# Shaping a minibinder against YciE

The surface in question is a helical patch on YciE, a bacterial ferritin-like metal-binding protein, where lysines and glutamates mingle with methionine and serine. An 86-residue minibinder covers it with its first two helices. Every structure and outcome here is computed, and none has been tested by experiment.

Target sequence: MKLNNLNDLFVHELKDIYNAEKQITKALPKMMKEASSSQLKKAFEMHLSETEKQIERLEQVFDILGMKASGEKCKAMEGIIKEAQDMMSENADSDVMDAALIASAQRVEHYEIAGYGTLCTYAKQLGHKEILNLLHTTLEEEKATDLKLTDLAESKINVKAEHKGAK

Starting binder: QPFDFETEGAKLRARYRRVVAKADPEQEAAARALREAELDFYVADGEGREELYQAVLRAYERFRERHGPNADVDRAFADVERRYRQ

Predicted structure:
């Protein structure tokens, strides 16, 4: 596919993030099952709910553009999720696994923050005001999720994981 | 029984998606707060059960007071009550 202008690039990146969101909805239930902390399970459940709404917002974006919603396989997200799956297959203490799951989840979040941030700058430049509002809503949600995961790691989970090995 | 996120979580998500689809921002925020309280109750798996149930009840009553009855919200609360009585 030939990318001749900013709009072509914008559509290309929309398809990438759309596929990435689909991959995340399949990964989060497995991460929830693997998590032992009740607060981490809740964080993943809320994130899954938000991701489903974010997919709906992307479908609205495609509709505004007069396009059928479709994705192109996001290799970056596939890699991030594969690393999380490899980690979940390790024989690890449950508190250590919780710390590892947060690390994996934050990689997902930062990919999305970069993706939606980029899409917002393109939408703004292209004059897509309604689309920009939809994408910005998602960007703010991803930033909030990242902060919650950091707080959970620092206040509880990493502390528990450190003490498991020290005894 | 632990809360099954793949089946029971999906059901709860679907209920609240329907609530939010027709909601203004204030009602949407209230629905999210109520759903979060319900998840806290389910995830605790019995620990702090009375306090968490009361938090759900308070959020449910606030939602109904401000936004009126809603079939999906009422059904979700009925499920919490059934689990609490077990």
């Amino acid at each position: 596919m030939k990318l001749n202008n900013l709009n072509d690039l914008f559509v290309h990146e929309l398809k990438d993030i759309y596929n990435a969101e689909k991959q995340i909805t399949k990964a989060l239930p497995k991460m929830m099952k693997e998590a032992s902390s009740s607060q981490l399970k809740k964080a993943f459940e809320m994130h899954l709910s938000e991701t489903e709404k974010q997919i709906e917002r992307l479908e609205q974006v495609f509709d505004i553009l007069g396009m059928k919603a479709s994705g192109e396989k996001c290799k970056a997200m596939e890699g991030i999720i594969k690393e999380a799956q490899d980690m979940m297959s390790e024989n690890a203490d449950s508190d250590v696994m919780d710390a590892a799951l947060i690390a994996s989840a934050q990689r997902v979040e930062h990919y999305e923050i970069a993706g939606y941030g980029t899409l917002c700058t393109y939408a703004k430049q292209l004059g897509h005001k309604e689309i920009l509002n939809l994408l910005h809503t998602t960007l703010e949600e991803e930033k909030a999720t990242d902060l919650k995961l950091t707080d959970l790691a620092e206040s509880k989970i990493n502390v528990k994981a450190e003490h498991k090995g020290a005894k | 029984q632990p809360f099954d996120f793949e089946t029971e979580g999906a059901k709860l998500r679907a209920r609240y998606r329907r609530v939010v689809a027709k909601a203004d921002p204030e009602q949407e925020a209230a629905a999210r707060a109520l759903r979060e309280a319900e998840l806290d109750f389910y995830v605790a798996d019995g620990e702090g059960r009375e306090e968490l149930y009361q938090a759900v009840l308070r959020a449910y009553e606030r939602f109904r007071e401000r936004h009126g009855p809603n079939a999906d919200v009422d059904r979700a609360f009925a499920d919490v009550e059934r689990r609490y009585r077990q």

Each round mutates the parent sequence, the best design so far. Residues belong to the binder unless identified as the target's.

## Round 1

Q: Ala21, on helix 1, has no steady target contact. Is Ala21→Arg expected to increase affinity?

A: Yes, an increase is expected, and Arg21 joins the parent sequence. It makes no steady contact either. Phe5, Leu39 and Val43 now pack against target Lys42, while Glu36 and Asp40 stop doing so, but this reshuffle does not clearly explain the gain.

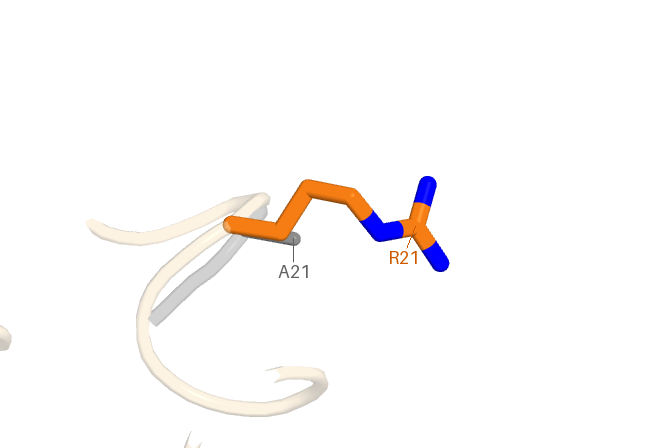
Ala21→Arg, with no target residue near enough to draw; close-ups show old side chains in gray, new ones in orange and target residues in blue. In every panel, a dashed line is a polar contact in that particular model; the description keeps to bonds found in a majority of the models.

## Round 2

Q: On helix 2, Asp40 forms a salt bridge with target Lys42, and Val43 rests against target Ser38 and Lys42. Is Asp40→Trp + Val43→Ser an upgrade for predicted binding?

A: No, it's a large downgrade, with no reliable binding pose. Losing a charge pair and a nonpolar contact together probably loosens this end of the helix.

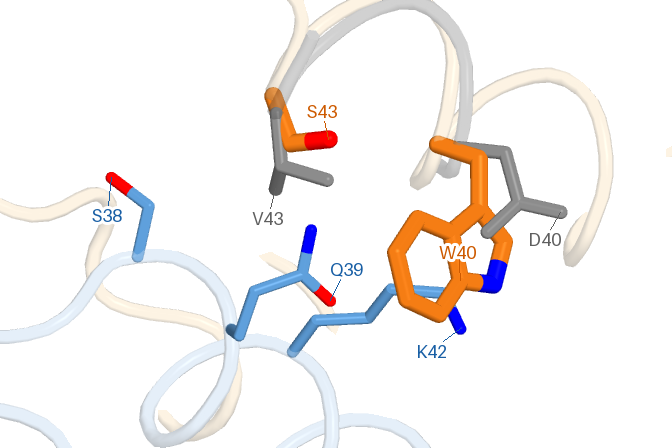
Asp40→Trp + Val43→Ser overlaid on the parent's pose, beside target Ser38, Gln39 and Lys42.

## Round 3

Q: Glu6, on helix 1, pairs with target Lys33, and Asp40 with target Lys42. Say we engineer in Glu6→Pro + Asp40→Ala. Gain, loss, or no real change in predicted binding?

A: A large loss, and the binder cannot be placed confidently. Both lysines lose an acidic partner, and proline may also disturb the helix.

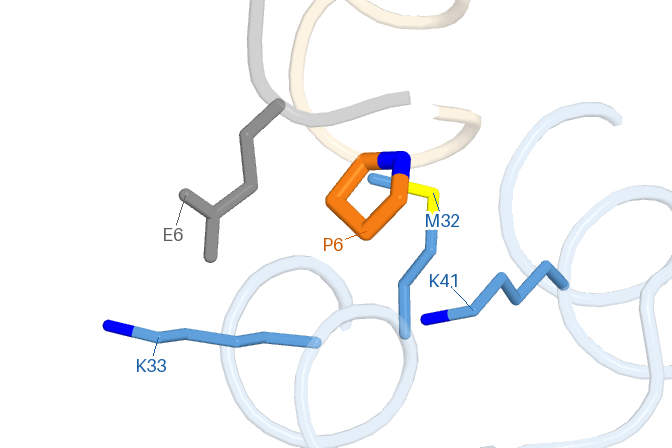
Glu6→Pro overlaid on the parent's pose, near target Met32, Lys33 and Lys41.

## Round 4

Q: Phe5 nestles among target Met32, Lys41, Lys42 and Glu45. Arg13 pairs with target Glu45 and touches Leu48, while Leu39 lies against target Lys42 and Met46. Is Phe5→Asn + Arg13→Lys + Leu39→Pro expected to increase affinity?

A: No; a steep decrease is expected, with no dependable pose. Two hydrophobic contacts are stripped back and proline enters helix 2, so no single mutation can be blamed.

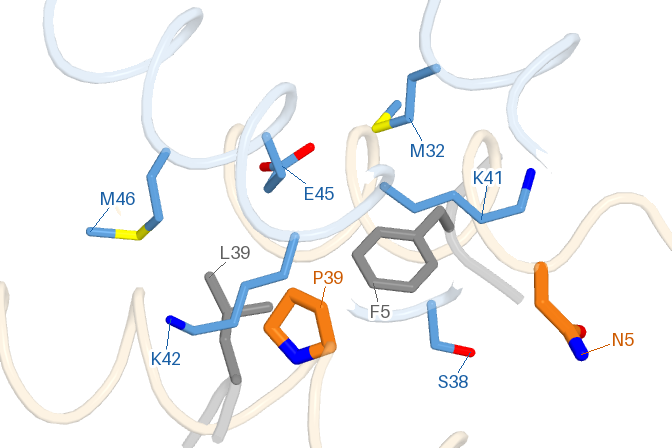
Phe5→Asn + Leu39→Pro overlaid on the parent's pose, around target Met32, Lys41, Lys42, Glu45 and Met46.

## Round 5

Q: Glu6 pairs with target Lys33, and Gly9 only grazes target Glu45. Is Glu6→Asp + Gly9→Ala an upgrade for predicted binding?

A: No, it's a sideways move, and the parent stays. Asp6 switches to target Lys41 and Ala9 meets target Glu45, but Phe5 slips off target Met32 and Glu45. These changes may cancel out.

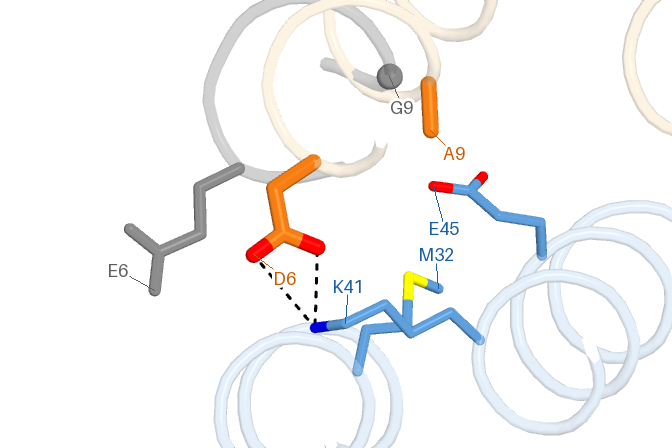
Glu6→Asp + Gly9→Ala, near target Met32, Lys41 and Glu45.

## Round 6

Q: Arg17, on helix 1, forms a salt bridge with target Glu52; Tyr53, on helix 3, has no steady target contact. Say we introduce Arg17→Leu + Tyr53→Phe. Gain, loss, or no real change in predicted binding?

A: A gain, and both are carried forward. Leu17 packs against target Glu52, Tyr16 reaches target Ser49, and Phe53 stays off the interface. Glutamate has a nonpolar stem that leucine may usefully cover, though the two mutations cannot be credited separately.

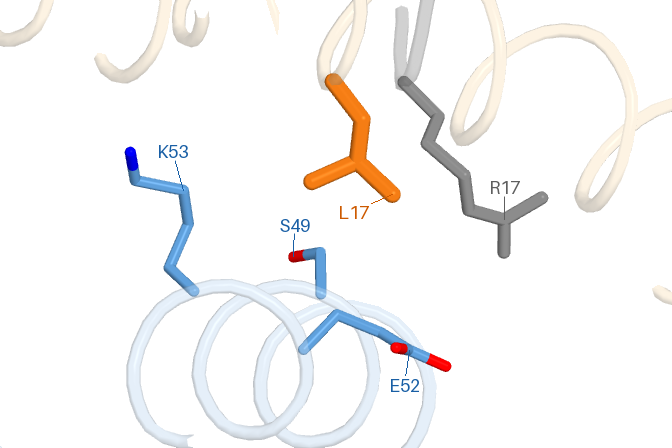
Arg17→Leu, beside target Ser49, Glu52 and Lys53.

## Round 7

Q: Arg35, on helix 2, pairs with target Glu45 and hydrogen-bonds to target Ser49. Ala10 and Glu65 have no steady target contacts. Is Ala10→Pro + Arg35→Tyr + Glu65→Arg expected to increase affinity?

A: No; no real change is expected, and none is kept. Tyr35 hydrogen-bonds to target Glu45 and lies against Met46 and Ser49, while Pro10 and Arg65 stay clear. The ring may compensate for the lost salt bridge, or a helical proline may mask a benefit.

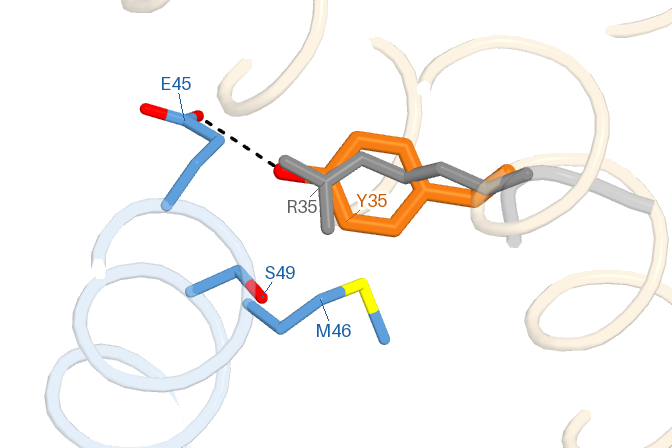
Arg35→Tyr, with target Glu45, Met46 and Ser49.

## Round 8

Q: Glu6 now just brushes target Lys33, while Asp40 still pairs with target Lys42. Is Glu6→Ile + Asp40→Gln an upgrade for predicted binding?

A: No, it's a severe downgrade, without a trustworthy pose. Glutamine is polar but cannot supply the negative charge. Replacing Asp40 has repeatedly gone badly, which suggests its salt bridge matters, although another mutation has always accompanied it.

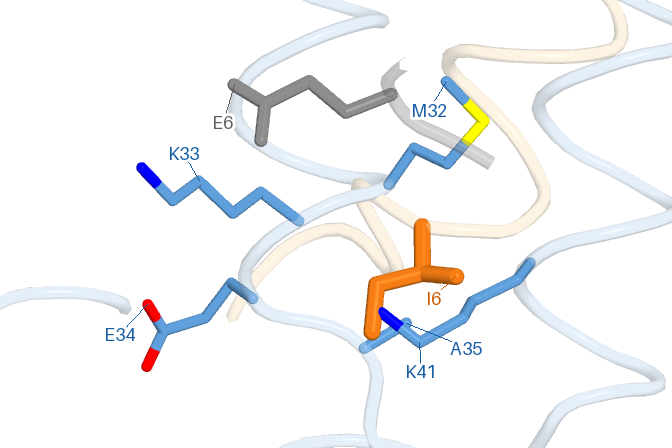
Glu6→Ile overlaid on the parent's pose, near target Met32, Lys33 and Lys41.

## Round 9

Q: Leu17 rests against target Glu52. Say we put in Leu17→Lys. Gain, loss, or no real change in predicted binding?

A: A loss. Despite its opposite charge, Lys17 hardly reaches target Glu52, and Tyr16 leaves target Ser49. A snug fit seems to count for more here than charge.

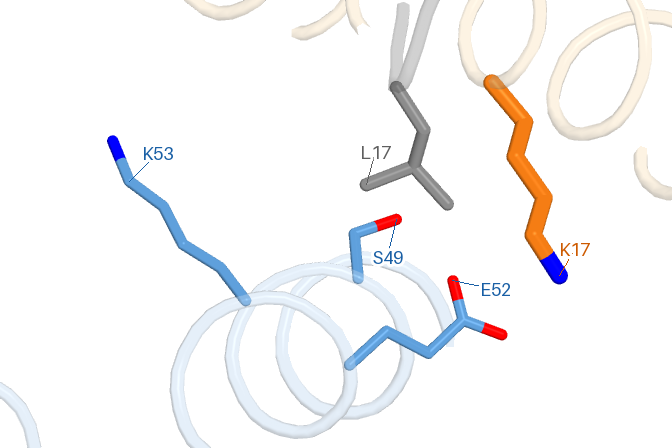
Leu17→Lys, beside target Ser49, Glu52 and Lys53.

## Round 10

Q: Glu38 sits on helix 2 with no steady target contact. Is Glu38→Gln expected to increase affinity?

A: No; no change is expected, so Glu38 stays. Gln38 also makes no steady contact, and this charge appears to matter little.

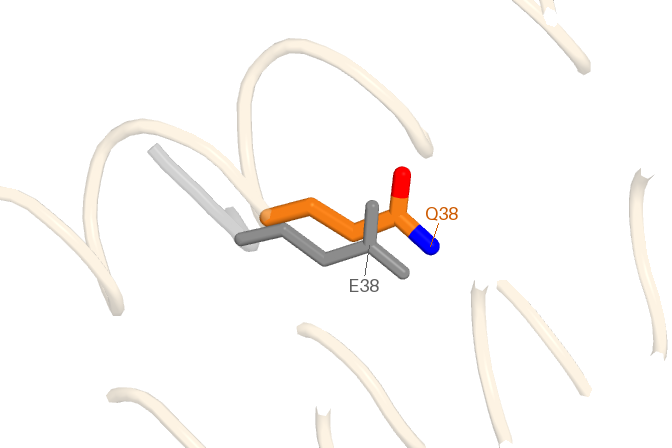
Glu38→Gln, with no target residue close enough to show.

## Round 11

Q: Consider Leu17 again, lying against target Glu52. Is Leu17→Ile an upgrade for predicted binding?

A: No, it's a large downgrade, and the pose becomes uncertain. Hydrophobicity alone is apparently insufficient. Isoleucine branches nearer the backbone, which may suit the helix or the packing less well.

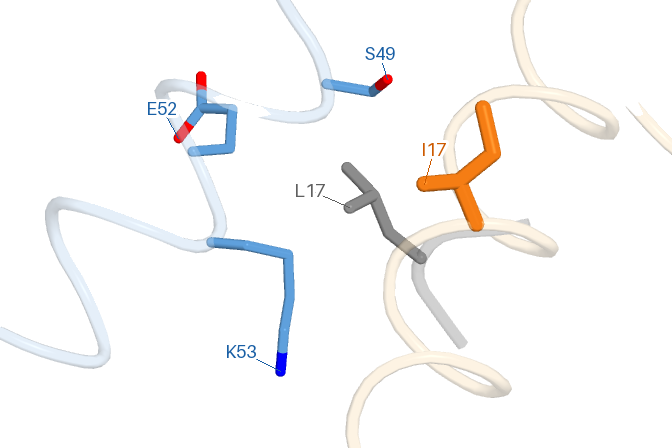
Leu17→Ile overlaid on the parent's pose, beside target Ser49, Glu52 and Lys53.

## Round 12

Q: Glu6 and Gly9 lightly touch target Lys33 and Glu45, respectively, and Glu65, on helix 3, has no steady contact. Say we combine Glu6→Asp + Gly9→Ala + Glu65→Arg. Gain, loss, or no real change in predicted binding?

A: A large loss. Asp6 pairs with target Lys41 and touches Met32, Ala9 takes over from Phe5 against target Glu45, and Arg65 stays clear. The contacts do not explain so large a drop, and each mutation has already appeared in a neutral round.

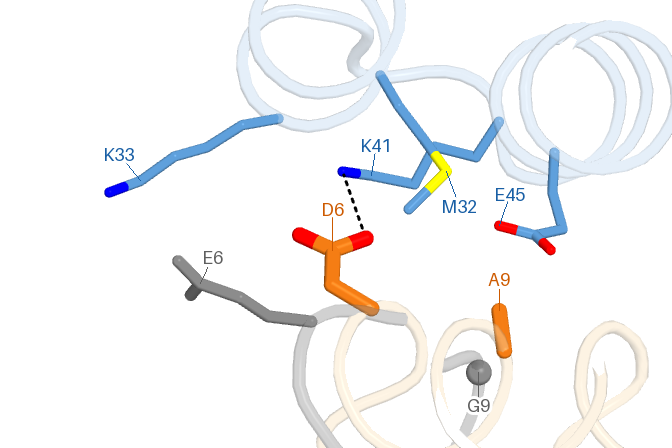
Glu6→Asp + Gly9→Ala, near target Met32, Lys33, Lys41 and Glu45.

## Round 13

Q: The ring of Phe5 sits among target Met32, Lys41, Lys42 and Glu45. Is Phe5→His expected to increase affinity?

A: No; a sharp decrease is expected, with no convincing pose. Histidine's smaller, more polar ring probably covers the methionine and the lysine stems poorly. As a lone mutation, it shows how much the prediction relies on Phe5.

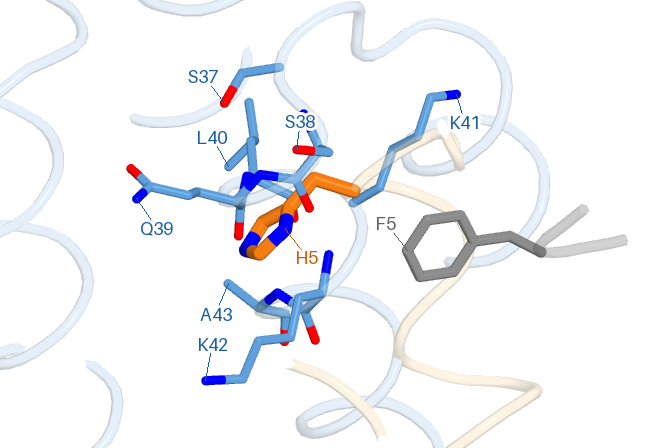
Phe5→His overlaid on the parent's pose, near target Ser38, Lys41 and Lys42.

## Round 14

Q: The binder's Asp45 lies in a loop, without steady target contact. Is Asp45→Gln an upgrade for predicted binding?

A: No, it's a downgrade. Gln45 makes no steady contact either, so the interface offers no explanation. Aspartate may help shape the loop.

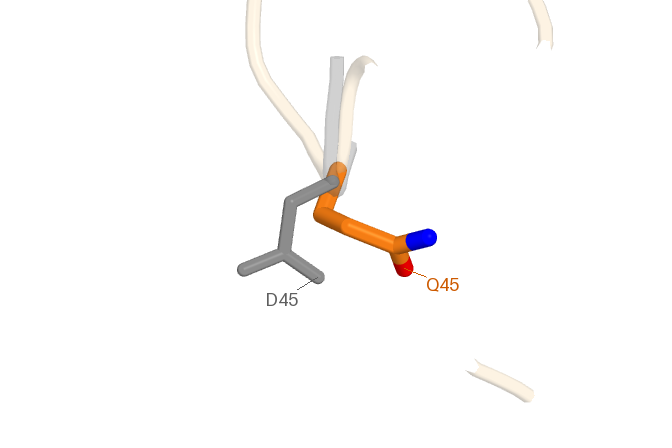
Binder Asp45→Gln, with no target residue within drawing range.

## Round 15

Q: Phe5 lies against target Met32, Lys41, Lys42 and Glu45, and Arg35 bonds with target Glu45 and Ser49. Say we make Phe5→Gln + Arg35→Phe. Gain, loss, or no real change in predicted binding?

A: A loss. Gln5 still touches target Met32 and Lys41, and hydrogen-bonds to the Lys41 backbone and to Glu45. Phe35 packs against target Met46 and Ser49 but cannot hydrogen-bond to Glu45, and Glu36 loses its salt bridge with target Lys42. The new contacts seemingly fail to repay what is given up.

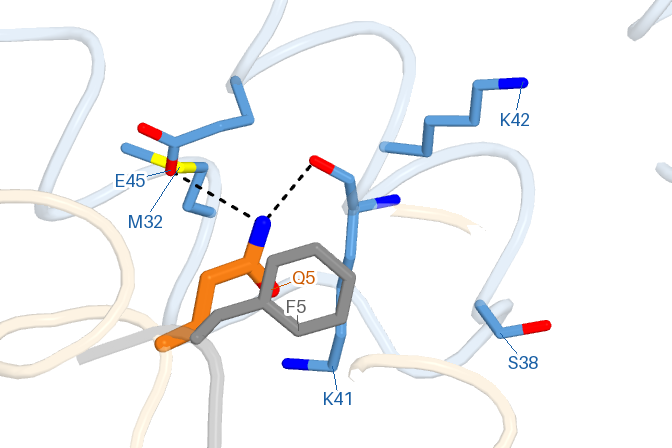
Phe5→Gln, among target Met32, Ser38, Lys41, Lys42 and Glu45.

## Round 16

Q: Along helix 1, Arg13 pairs with target Glu45 and touches Leu48 and Ser49, Leu17 meets target Glu52, and Arg21 now pairs with target Glu56. Is Arg13→Tyr + Leu17→Tyr + Arg21→Lys expected to increase affinity?

A: No; a large decrease is expected, and no pose is credible. Two bulky rings may crowd the interface while a salt bridge disappears, but the causes cannot be separated.

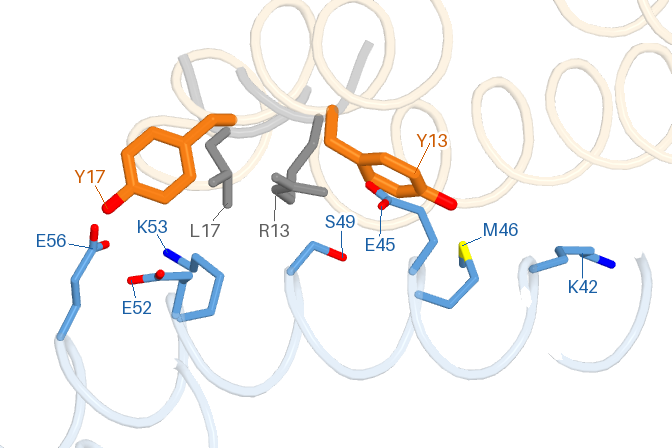
Arg13→Tyr + Leu17→Tyr overlaid on the parent's pose, facing target Glu45, Ser49, Glu52 and Lys53.

## Round 17

Q: Leu17 contacts target Glu52, and Glu36 both packs and pairs with target Lys42. Is Leu17→Glu + Glu36→Ala an upgrade for predicted binding?

A: No, it's a major downgrade, leaving the binder's placement unresolved. Glu17 would face a like charge, and Ala36 cannot pair with lysine. Either could be responsible.

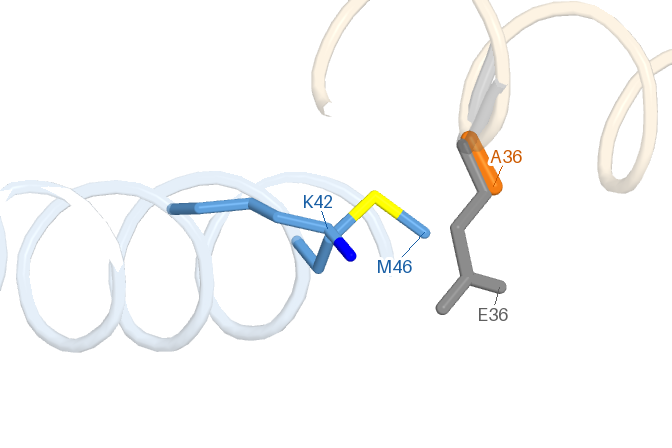
Glu36→Ala overlaid on the parent's pose, near target Lys42 and Met46.

## Round 18

Q: Glu6 grazes target Lys33, Val20 lies against target Lys53, and Arg35 bonds with target Glu45 and Ser49. Say we build Glu6→Asp + Val20→Thr + Arg35→Tyr. Gain, loss, or no real change in predicted binding?

A: A gain, and all three are kept. Asp6 forms a salt bridge with target Lys33. Thr20 hydrogen-bonds to target Lys53 through both side chain and backbone, and Tyr16 settles against that lysine. Tyr35 hydrogen-bonds to the side chain and backbone of target Glu45 while covering Met46 and Ser49. Adding hydrogen bonds while keeping packing plausibly helps, but no single mutation can claim the credit.

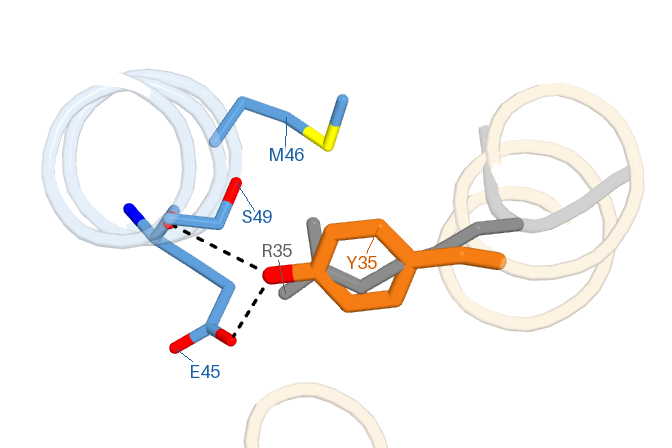
Arg35→Tyr, against target Glu45, Met46 and Ser49.

## What this target wants

The best design carries Glu6→Asp + Arg17→Leu + Val20→Thr + Ala21→Arg + Arg35→Tyr + Tyr53→Phe. Its interface is confidently modelled, and its predicted binding is far better than that of the start.

Final binder: QPFDFDTEGAKLRARYLRVTRKADPEQEAAARALYEAELDFYVADGEGREELFQAVLRAYERFRERHGPNADVDRAFADVERRYRQ

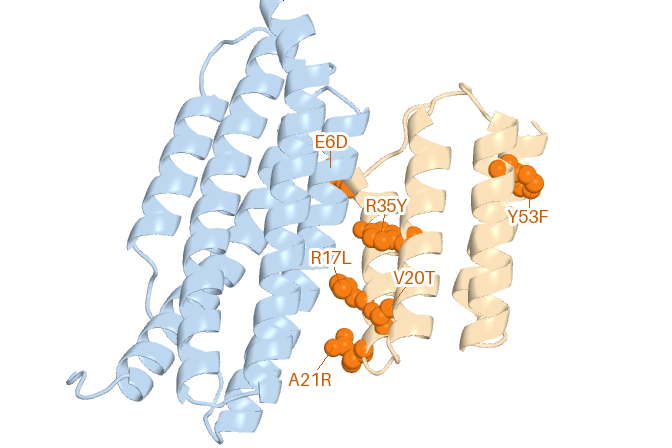
The final complex, with the target in pale blue, the binder in pale orange and side chains that differ from the start as orange spheres.

The predictions favor nonpolar side chains laid over the target's methionines and the stems of its charged residues: Phe5 at Met32, Lys41 and Lys42, Leu17 at Glu52 and Lys53, and Leu39 at Lys42, Glu45 and Met46. Single mutations directly support Phe5 and Leu17.

Around these, the favored design places acids opposite target lysines, with Asp6 facing Lys33 and both Glu36 and Asp40 facing Lys42. Arg13 and Arg21 meet target Glu45 and Glu56. Tyr35 offers target Glu45 both a ring and a hydroxyl, while Thr20 offers target Lys53 hydrogen bonds. The support for these comes mostly from combined mutations.

The predictions argue against polar replacements for Phe5, swapping Leu17 even for isoleucine, removing the acids facing target Lys42, and, less certainly, proline at helical contact positions. They also favor keeping the binder's loop residue Asp45, even though it has no steady contact with the target.